Fitting a nanobody to a DUF35 protein

An exposed protein surface where oily and charged side chains sit together poses an awkward problem. A binder gains by covering the oily ones, but it pays for every charge it strips of water without supplying a partner. This site, on a DUF35 domain-containing protein from Micromonosporaceae, spreads such a mixture across strands, helices and loops. All structures and outcomes here came from computational prediction, and none was measured in a lab.

The target sequence: MDAGRVWRLYHRGELVGEIDEQSHDFPWTYGRFRPLPGFEPLRPLFVARSAALDADDDETMIRIGDEIRAAVTMTHPDGRPVAEFLLSIEDDEAGFRWHDEPFEDG

The starting nanobody: QVQLQESGGGLVQPGGSLRLSCAASGFTLGAYQISWVRQAPGEGREWVSDIIIYVGSIFYADSVKGRFTIARDNVKNTLYLLMDSLKSDDTAVYYCARTKTLLPPRNREENMHWGQGTQVTVSS

Here is the predicted structure of the unmutated complex.
């Protein structure tokens, strides 16, 4: 059995969701998103960010992106913390890209 | 409306350098994912670098890592691809492209805003 690679999302230390890795399309990783109850308060942020992008509302998209990054942490399948990531979740689909080092200050 | 315009291509000798430009209009360059994608004659498209400027998230394909660098000019809303140590294998049409959605779609080529491309030819 291929154990599958599972990435985990946390909010204030609580596991709030899991991503079952399915595919890659450089530089993105894609997977099936499985929410836990603790994710429900965060769901509106992801919905609103997607809406802002579709409306070309850059300021709102950036602000909500910052809120998501402040609220969520992620771990690799082996449990190591992800240093930096960008994450999109729509329904049961997730796409993310990640780095082993902190982003440089802008 | 979203538009991307590449420029700066040309003919260079192996070992040479070029700077490609991607001028964006209709959106703020720094808020979205922008890719440099190349297509050599008779080949499929290859994503060579990718950036989300606002956060500093930058990737380079192994084939160009260490030789290509992304740079930007926020005032001009323009992204650059600085290409050094060029090889014949780098000969291609180079495109810049922006995603249409936050989740990269399964058919990426159909779900991006593409520029028209600029030709880079590396020949001795």
């Amino acid at each position: 059995m291929d154990a599958g690679r599972v990435w985990r999302l946390y909010h204030r230390g609580e596991l709030v969701g899991e991503i079952d890795e399915q595919s890659h399309d450089f530089p993105w990783t894609y997977g099936r998103f499985r929410p836990l109850p603790g994710f429900e308060p965060l769901r509106p942020l992801f919905v609103a960010r997607s809406a802002a992008l579709d409306a070309d509302d850059d300021e709102t998209m950036i602000r909500i992106g910052d809120e998501i990054r402040a609220a969520v942490t992620m771990t690799h399948p082996d449990g190591r913390p992800v240093a930096e990531f960008l994450l999109s979740i729509e329904d049961d689909e997730a796409g993310f890209r990640w780095h082993d080092e902190p982003f440089e200050d802008g | 409306q979203v538009q991307l315009q590449e420029s700066g291509g040309g003919l260079v000798q192996p070992g040479g350098s070029l700077r490609l430009s991607c001028a964006a209009s209709g959106f703020t360059l720094g808020a979205y994912q922008i890719s440099w994608v190349r297509q050599a004659p008779g080949e499929g498209r290859e994503w060579v670098s990718d950036i989300i400027i606002y956060v500093g998230s930058i990737f380079y394909a192994d084939s160009v890592k260490g030789r290509f660098t992304i740079a930007r000019d926020n005032v001009k809303n323009t992204l650059y691809l600085l290409m050094d140590s060029l090889k014949s294998d780098d000969t291609a049409v180079y495109y810049c492209a922006r995603t249409k959605t936050l989740l990269p779609p399964r058919n990426r080529e159909e779900n991006m805003h593409w520029g028209q491309g600029t030709q880079v030819t590396v020949s001795s």

Numbering runs sequentially along each chain and follows no antibody scheme. Residues belong to the binder unless marked as the target's. Each candidate was made from the running best and compared with it.

The first candidate, L102Y + P104F in CDR3, greatly improved predicted binding and became the running best. Leu102 had touched target Leu53, whereas Tyr102 lay among target Trp28, Arg49, Met61, Leu86, Leu87 and Ser88. Pro104 had rested on target Trp28, while Phe104 covered target Tyr30, Ser88, Glu90, Glu93 and Ala94. Lys100 also gained a salt bridge to target Asp56. The broad rings probably filled space that the smaller residues had left open, though their shares could not be separated.

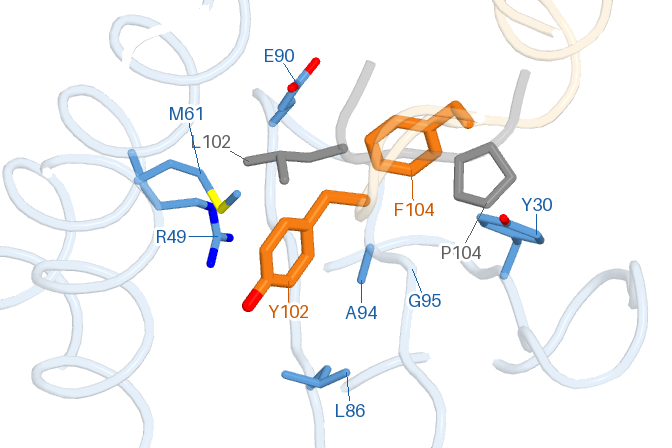
L102Y + P104F near target Tyr30, Arg49, Met61 and Glu90, with old side chains gray, new ones orange and target residues blue. Each close-up shows one of several predicted models, with close polar atoms joined by dashes; the text goes by what most predictions agree on, which may be fewer bonds.

F104Y + P105V reduced predicted binding. Tyr104 hydrogen-bonded to target Asp54 but gave up the phenylalanine's packing on the strands, and Val105 only grazed target Tyr30, where proline had rested. Leu103 and Arg108 both lost hydrogen bonds to that tyrosine, suggesting that the new polar contact was a poor trade.

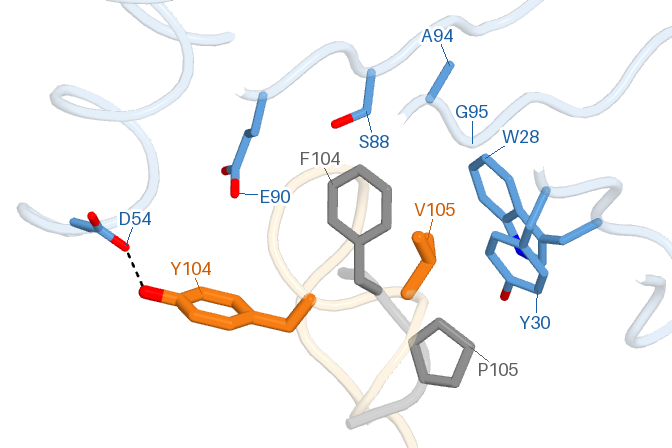
F104Y + P105V beside target Tyr30, Asp54 and Glu90.

S57K + Y102W was computed to be strongly unfavorable. No reliable binding arrangement emerged, so only the old contacts offered clues. Ser57 in CDR2 had hydrogen-bonded to target Arg97 and His99, where lysine might meet charge repulsion, and tryptophan may have been too bulky for the space around Tyr102.

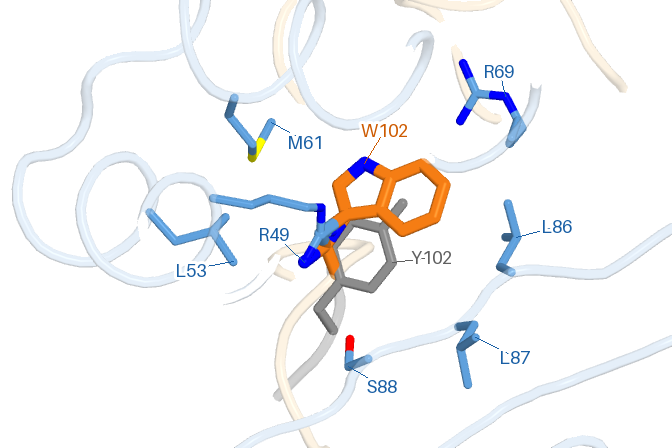
Y102W with target Arg49, Leu53, Met61 and Leu86.

Predicted binding was sharply reduced by S57W + L103V. Trp57 spread over target Glu84, Phe85, Leu86 and nearby residues, hydrogen-bonding to the glutamate, but lacked serine's bonds to target Arg97 and His99. Val103 kept the backbone bond to target Tyr30. The added surface apparently could not make up for the lost polar contacts.

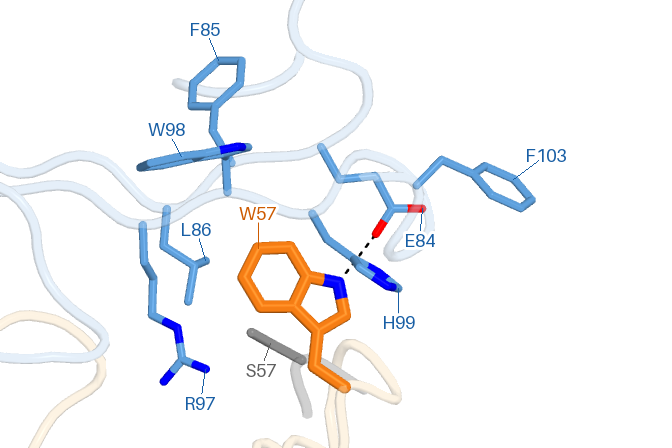
S57W among target Glu84, Leu86, Arg97 and His99.

The CDR2 pair I52W + F59I greatly reduced predicted binding. Position 52 moved its packing from target Arg97 to target Leu86, while Ile59 retained the phenylalanine's partners, target Phe26, Pro27, Arg97 and His99. Gln33 lost its hydrogen bond to target Trp28, so redistributing bulk may have disturbed the neighboring fit.

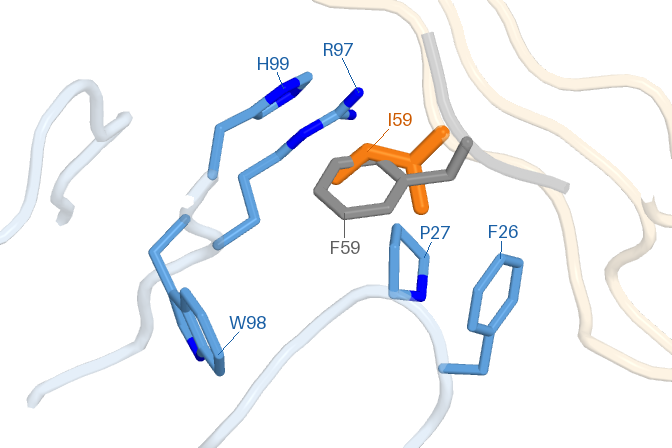
F59I against target Phe26, Pro27, Arg97 and His99.

F104W + P105I was computed to be unfavorable. Of the phenylalanine's partners, Trp104 kept only target Tyr30. That tyrosine lost its packing with position 105 and its hydrogen bonds to Leu103 and Arg108. The bulkier pair seemed to seat the loop less well.

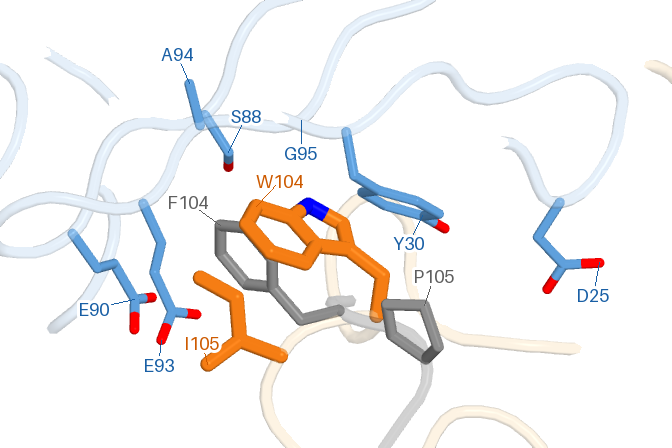
F104W + P105I near target Tyr30, Glu90 and Glu93.

With Y32F + D50E, predicted binding was greatly reduced, and the nanobody could not be placed with confidence. Tyr32 had only brushed target Asp58, but Asp50 had packed against target Pro27 and formed a salt bridge with target Arg97. Glutamate keeps the charge while adding a methylene group, which may have spoiled that geometry.

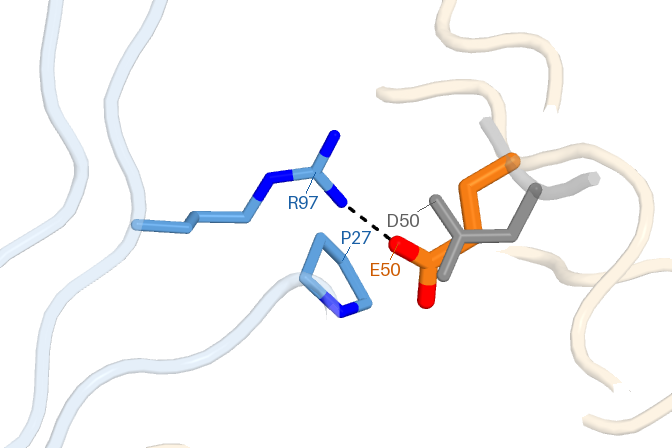
D50E beside target Pro27 and Arg97.

Y54H + T101P was computed to be favorable, and both edits entered the running best. His54 lay against target Ile62, as tyrosine had. Pro101 exchanged threonine's contact with target Trp28 for one with target Leu53, and the Tyr102 backbone gained a hydrogen bond to target Ser88. Proline restricts backbone rotation and may have held CDR3 in a useful shape, although it was not tested alone.

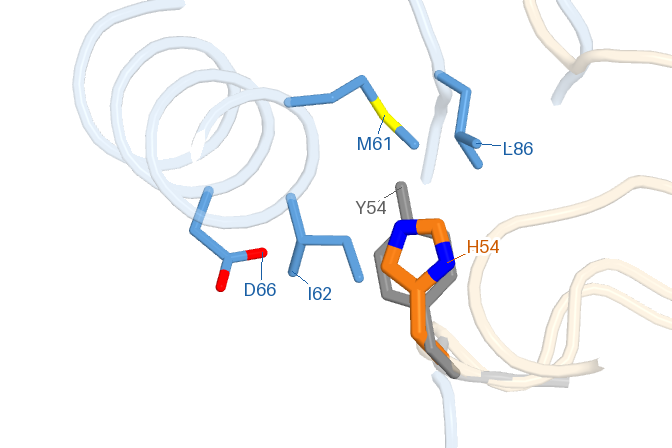
Y54H near target Met61, Ile62 and Asp66.

D50I + F104W sharply reduced predicted binding. Ile50 touched target Phe26 and Pro27 but could not replace the aspartate's salt bridge to target Arg97. Trp104 kept most of the phenylalanine's contacts and hydrogen-bonded to target Glu90, while Tyr102 lost its backbone bond to target Ser88. Both the missing charge and the larger ring could have contributed.

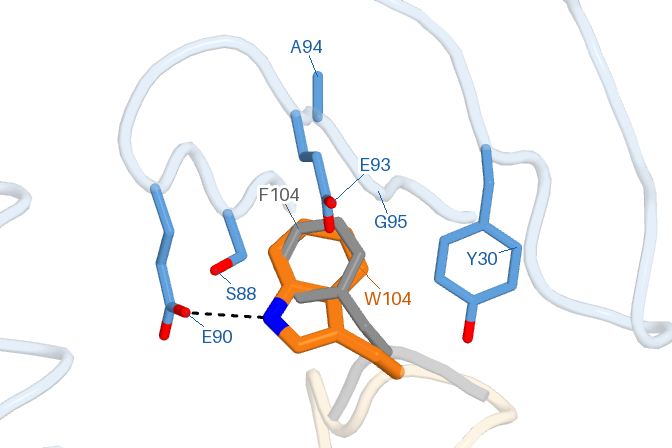
F104W among target Tyr30, Glu90, Glu93 and Ala94.

Y102L + F104P, a return to the starting residues, was computed to be strongly unfavorable. Leu102 held no lasting contact with the target, and Pro104 touched only target Tyr30, which lost its hydrogen bonds to Leu103 and Arg108. The aromatic pair appeared to matter even with Pro101 in place.

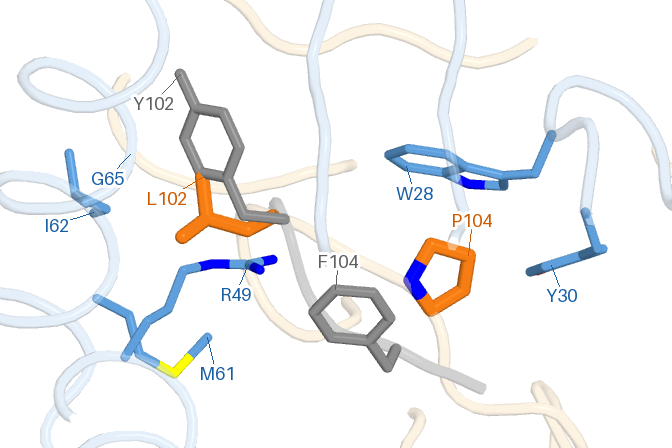
Y102L + F104P near target Trp28, Tyr30 and Met61, with the old binder laid onto the new pose.

Predicted binding was much reduced with V55I + F104P. Ile55 kept valine's partners, target Leu86 and Phe103. Pro104 reached target Trp28, Tyr30, Ser88 and Gly95 but left target Glu90, Glu93 and Ala94. The nanobody shifted and lost hydrogen bonds at Ser57 and Lys100, hinting that Phe104 had helped position the wider interface.

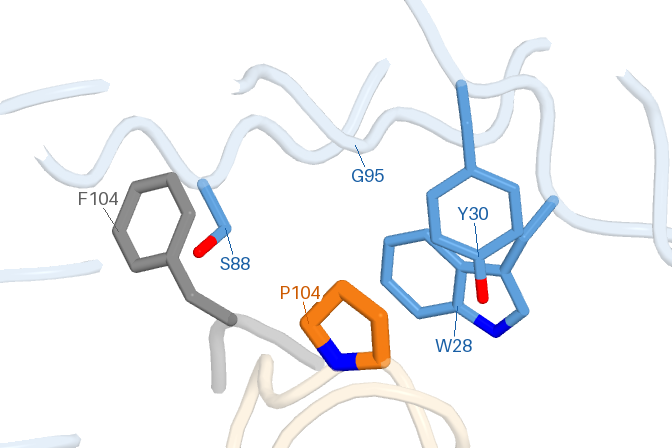
F104P near target Trp28, Tyr30 and Ser88, with the old binder superimposed on the new pose.

V55L + G56L left predicted binding essentially unchanged and was not carried forward. Leu55 added target Arg69 to valine's contacts, while Leu56, like glycine, only skimmed the region around target Phe103. This edge seemed to accept extra hydrocarbon without rewarding it.

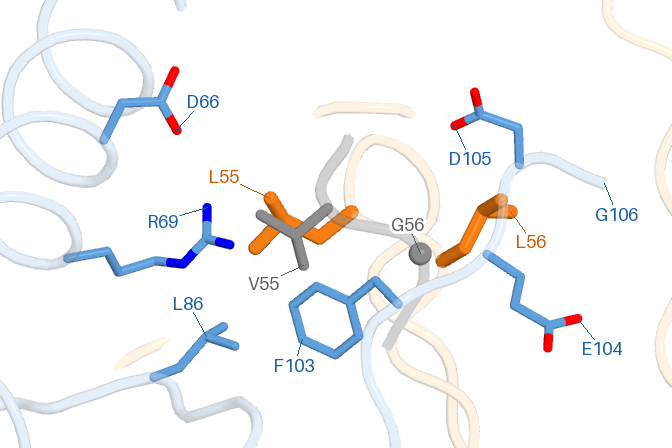
V55L + G56L beside target Arg69, Leu86 and Phe103.

After H54I + R106K, predicted binding was about the same, and the running best stood. Ile54 took over the contact with target Ile62, which evidently did not require a ring. Lys106 lost the arginine's salt bridge to target Glu93, suggesting that this pairing contributed little, as is common for charges exposed to water.

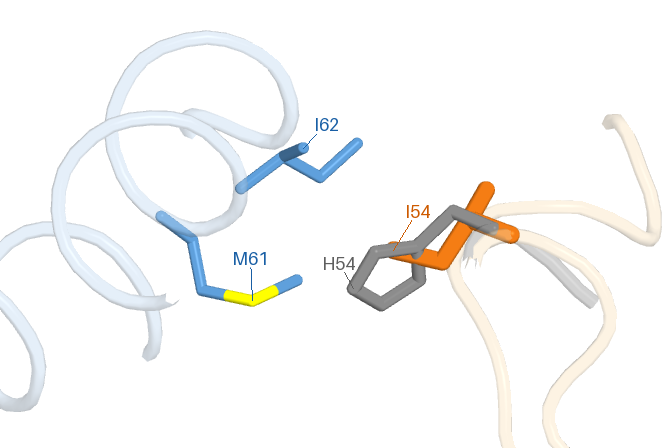
H54I beside target Met61 and Ile62.

S57D + Y102L was computed to be unfavorable. Asp57 formed a salt bridge with target Arg97 and still bonded to target His99, but lacked serine's backbone bond to the arginine. Leu102 kept much of the tyrosine's surroundings but missed target Met61 and Leu87. The new charge pair apparently did not offset the looser fit.

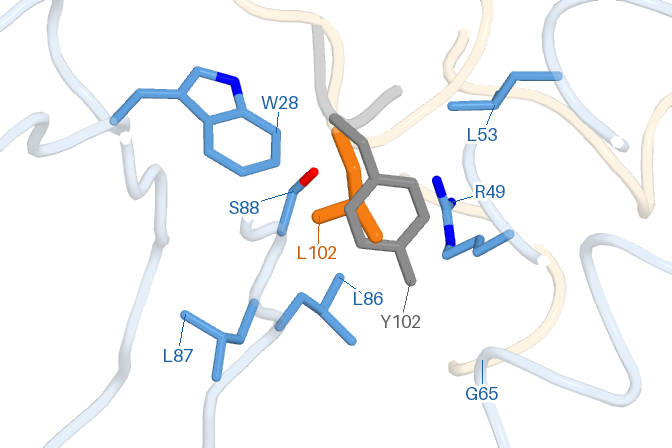
Y102L among target Trp28, Arg49, Leu86 and Ser88.

The candidate Y102L + F104R greatly reduced predicted binding. Arg104 formed salt bridges with target Glu90 and Glu93 but gave up the ring's packing on target Tyr30, Ser88 and Ala94. Leu102 fell short of target Arg49, Met61 and Leu86. Matching the acidic residues seemed to be worth less than covering the surface beside them.

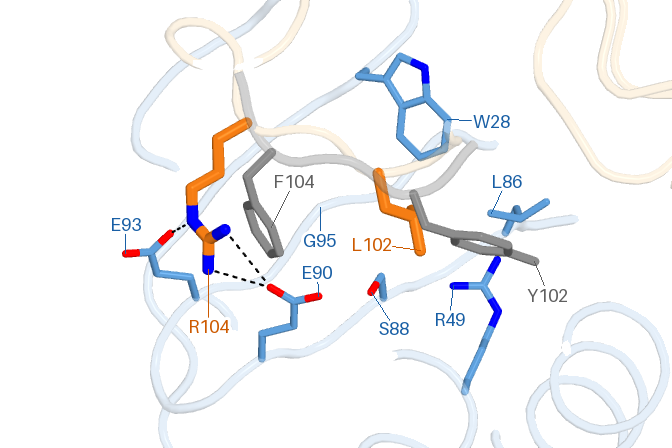
Y102L + F104R near target Trp28, Ser88, Glu90 and Glu93.

For F104R + P105L, the computed effect was strongly unfavorable. Arg104 turned to pair with target Asp54 and Glu90, while Leu105 occupied the patch that Phe104 had covered. Farther away, Asp50 left target Pro27 and Ser57 lost its backbone bond to target Arg97, so the rearrangement may have come at the expense of CDR2.

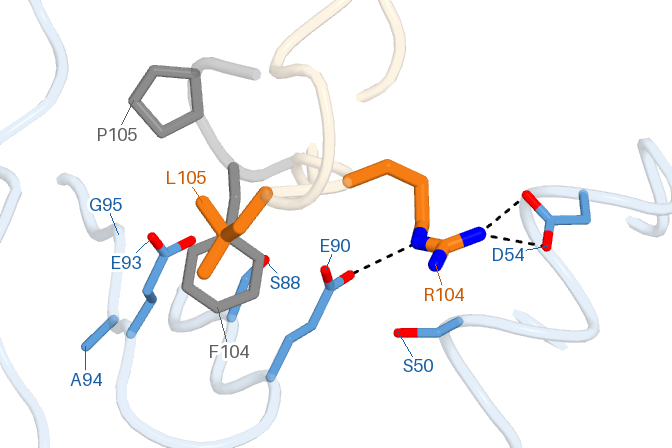
F104R + P105L near target Asp54, Glu90 and Ala94, with the old binder overlaid on the new pose.

Q33E + H54Y improved predicted binding and became the running best. Glu33 in CDR1 preserved glutamine's packing and hydrogen bond with target Trp28 and added a salt bridge to target Arg97. The restored Tyr54 stayed on target Ile62, and Arg108 traded its bond to target Tyr30 for bonds to the backbone of target Asp25 and Phe26. Adding a complementary charge with little change in shape was a plausible cause, though the edits were tested together.

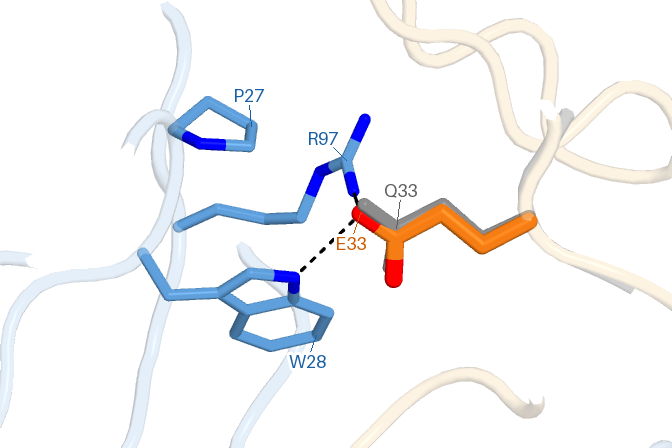
Q33E beside target Pro27, Trp28 and Arg97.

F104P + R108S was computed to be highly unfavorable. Pro104 retained only target Tyr30, and Ser108 replaced none of the arginine's contacts, including a salt bridge to target Asp25. Tyr102 also lost part of its packing, as though shortening these side chains had loosened the loop.

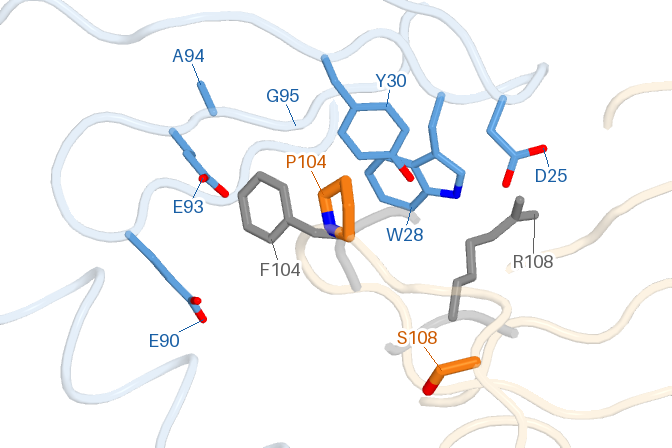
F104P + R108S near target Asp25, Trp28, Tyr30 and Glu93.

Predicted binding was reduced by V55G + F59L. Gly55 lost valine's contact with target Leu86 and scarcely reached target Phe103, while Leu59 no longer met target Phe26. Arg108 also lost its bonds to the target backbone. The smaller residues probably left nonpolar surface uncovered.

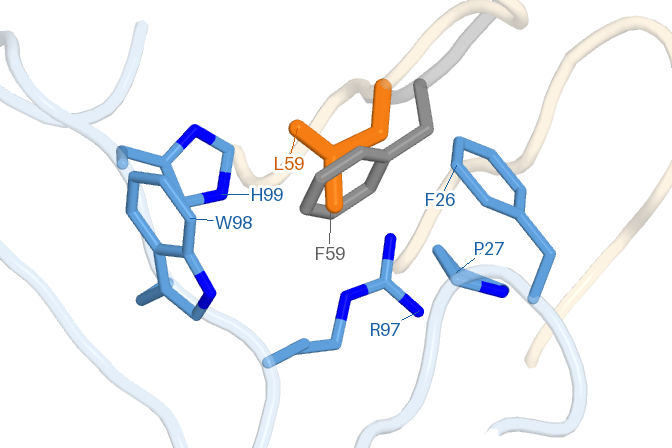
F59L with target Phe26, Pro27, Arg97 and His99.

The best design overall carried Q33E + T101P + L102Y + P104F. Its predicted binding was greatly improved over the start, and its interface was modelled with confidence.

Its sequence: QVQLQESGGGLVQPGGSLRLSCAASGFTLGAYEISWVRQAPGEGREWVSDIIIYVGSIFYADSVKGRFTIARDNVKNTLYLLMDSLKSDDTAVYYCARTKPYLFPRNREENMHWGQGTQVTVSS

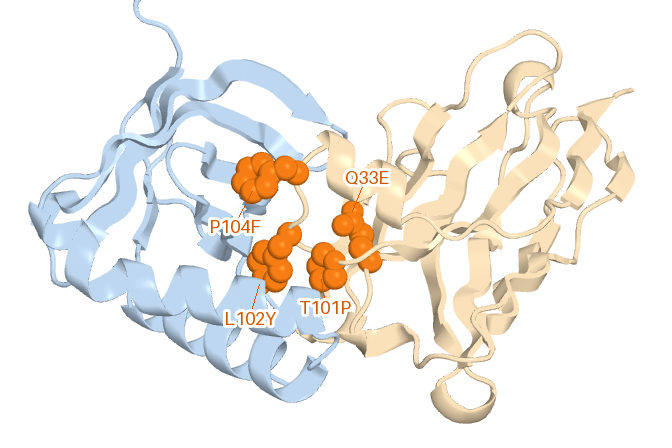
The whole final complex, with the target pale blue, the binder pale orange and side chains that differ from the start as orange spheres.

The predictions favored a CDR3 with two fitted aromatic rings: Tyr102 between the target's helices and strands, and Phe104 on the patch around target Tyr30 and Ala94. Prolines at 101 and 105 accompanied them, and Arg108 reached target Asp25. Around target Arg97, the favored arrangement combined acidic Glu33 and Asp50 with a small, hydrogen-bonding Ser57 and nonpolar Ile52 and Phe59. Positions 54, 56 and 106 looked more tolerant, as did 55 when valine became leucine.

With the caveat that every edit came in a pair, the predictions argued against enlarging or shrinking either CDR3 ring, putting a hydroxyl or a charge at 104, placing bulk at 57, or altering the length or charge of Asp50. New polar contacts tended to accompany better predicted binding only when the existing packing was largely preserved.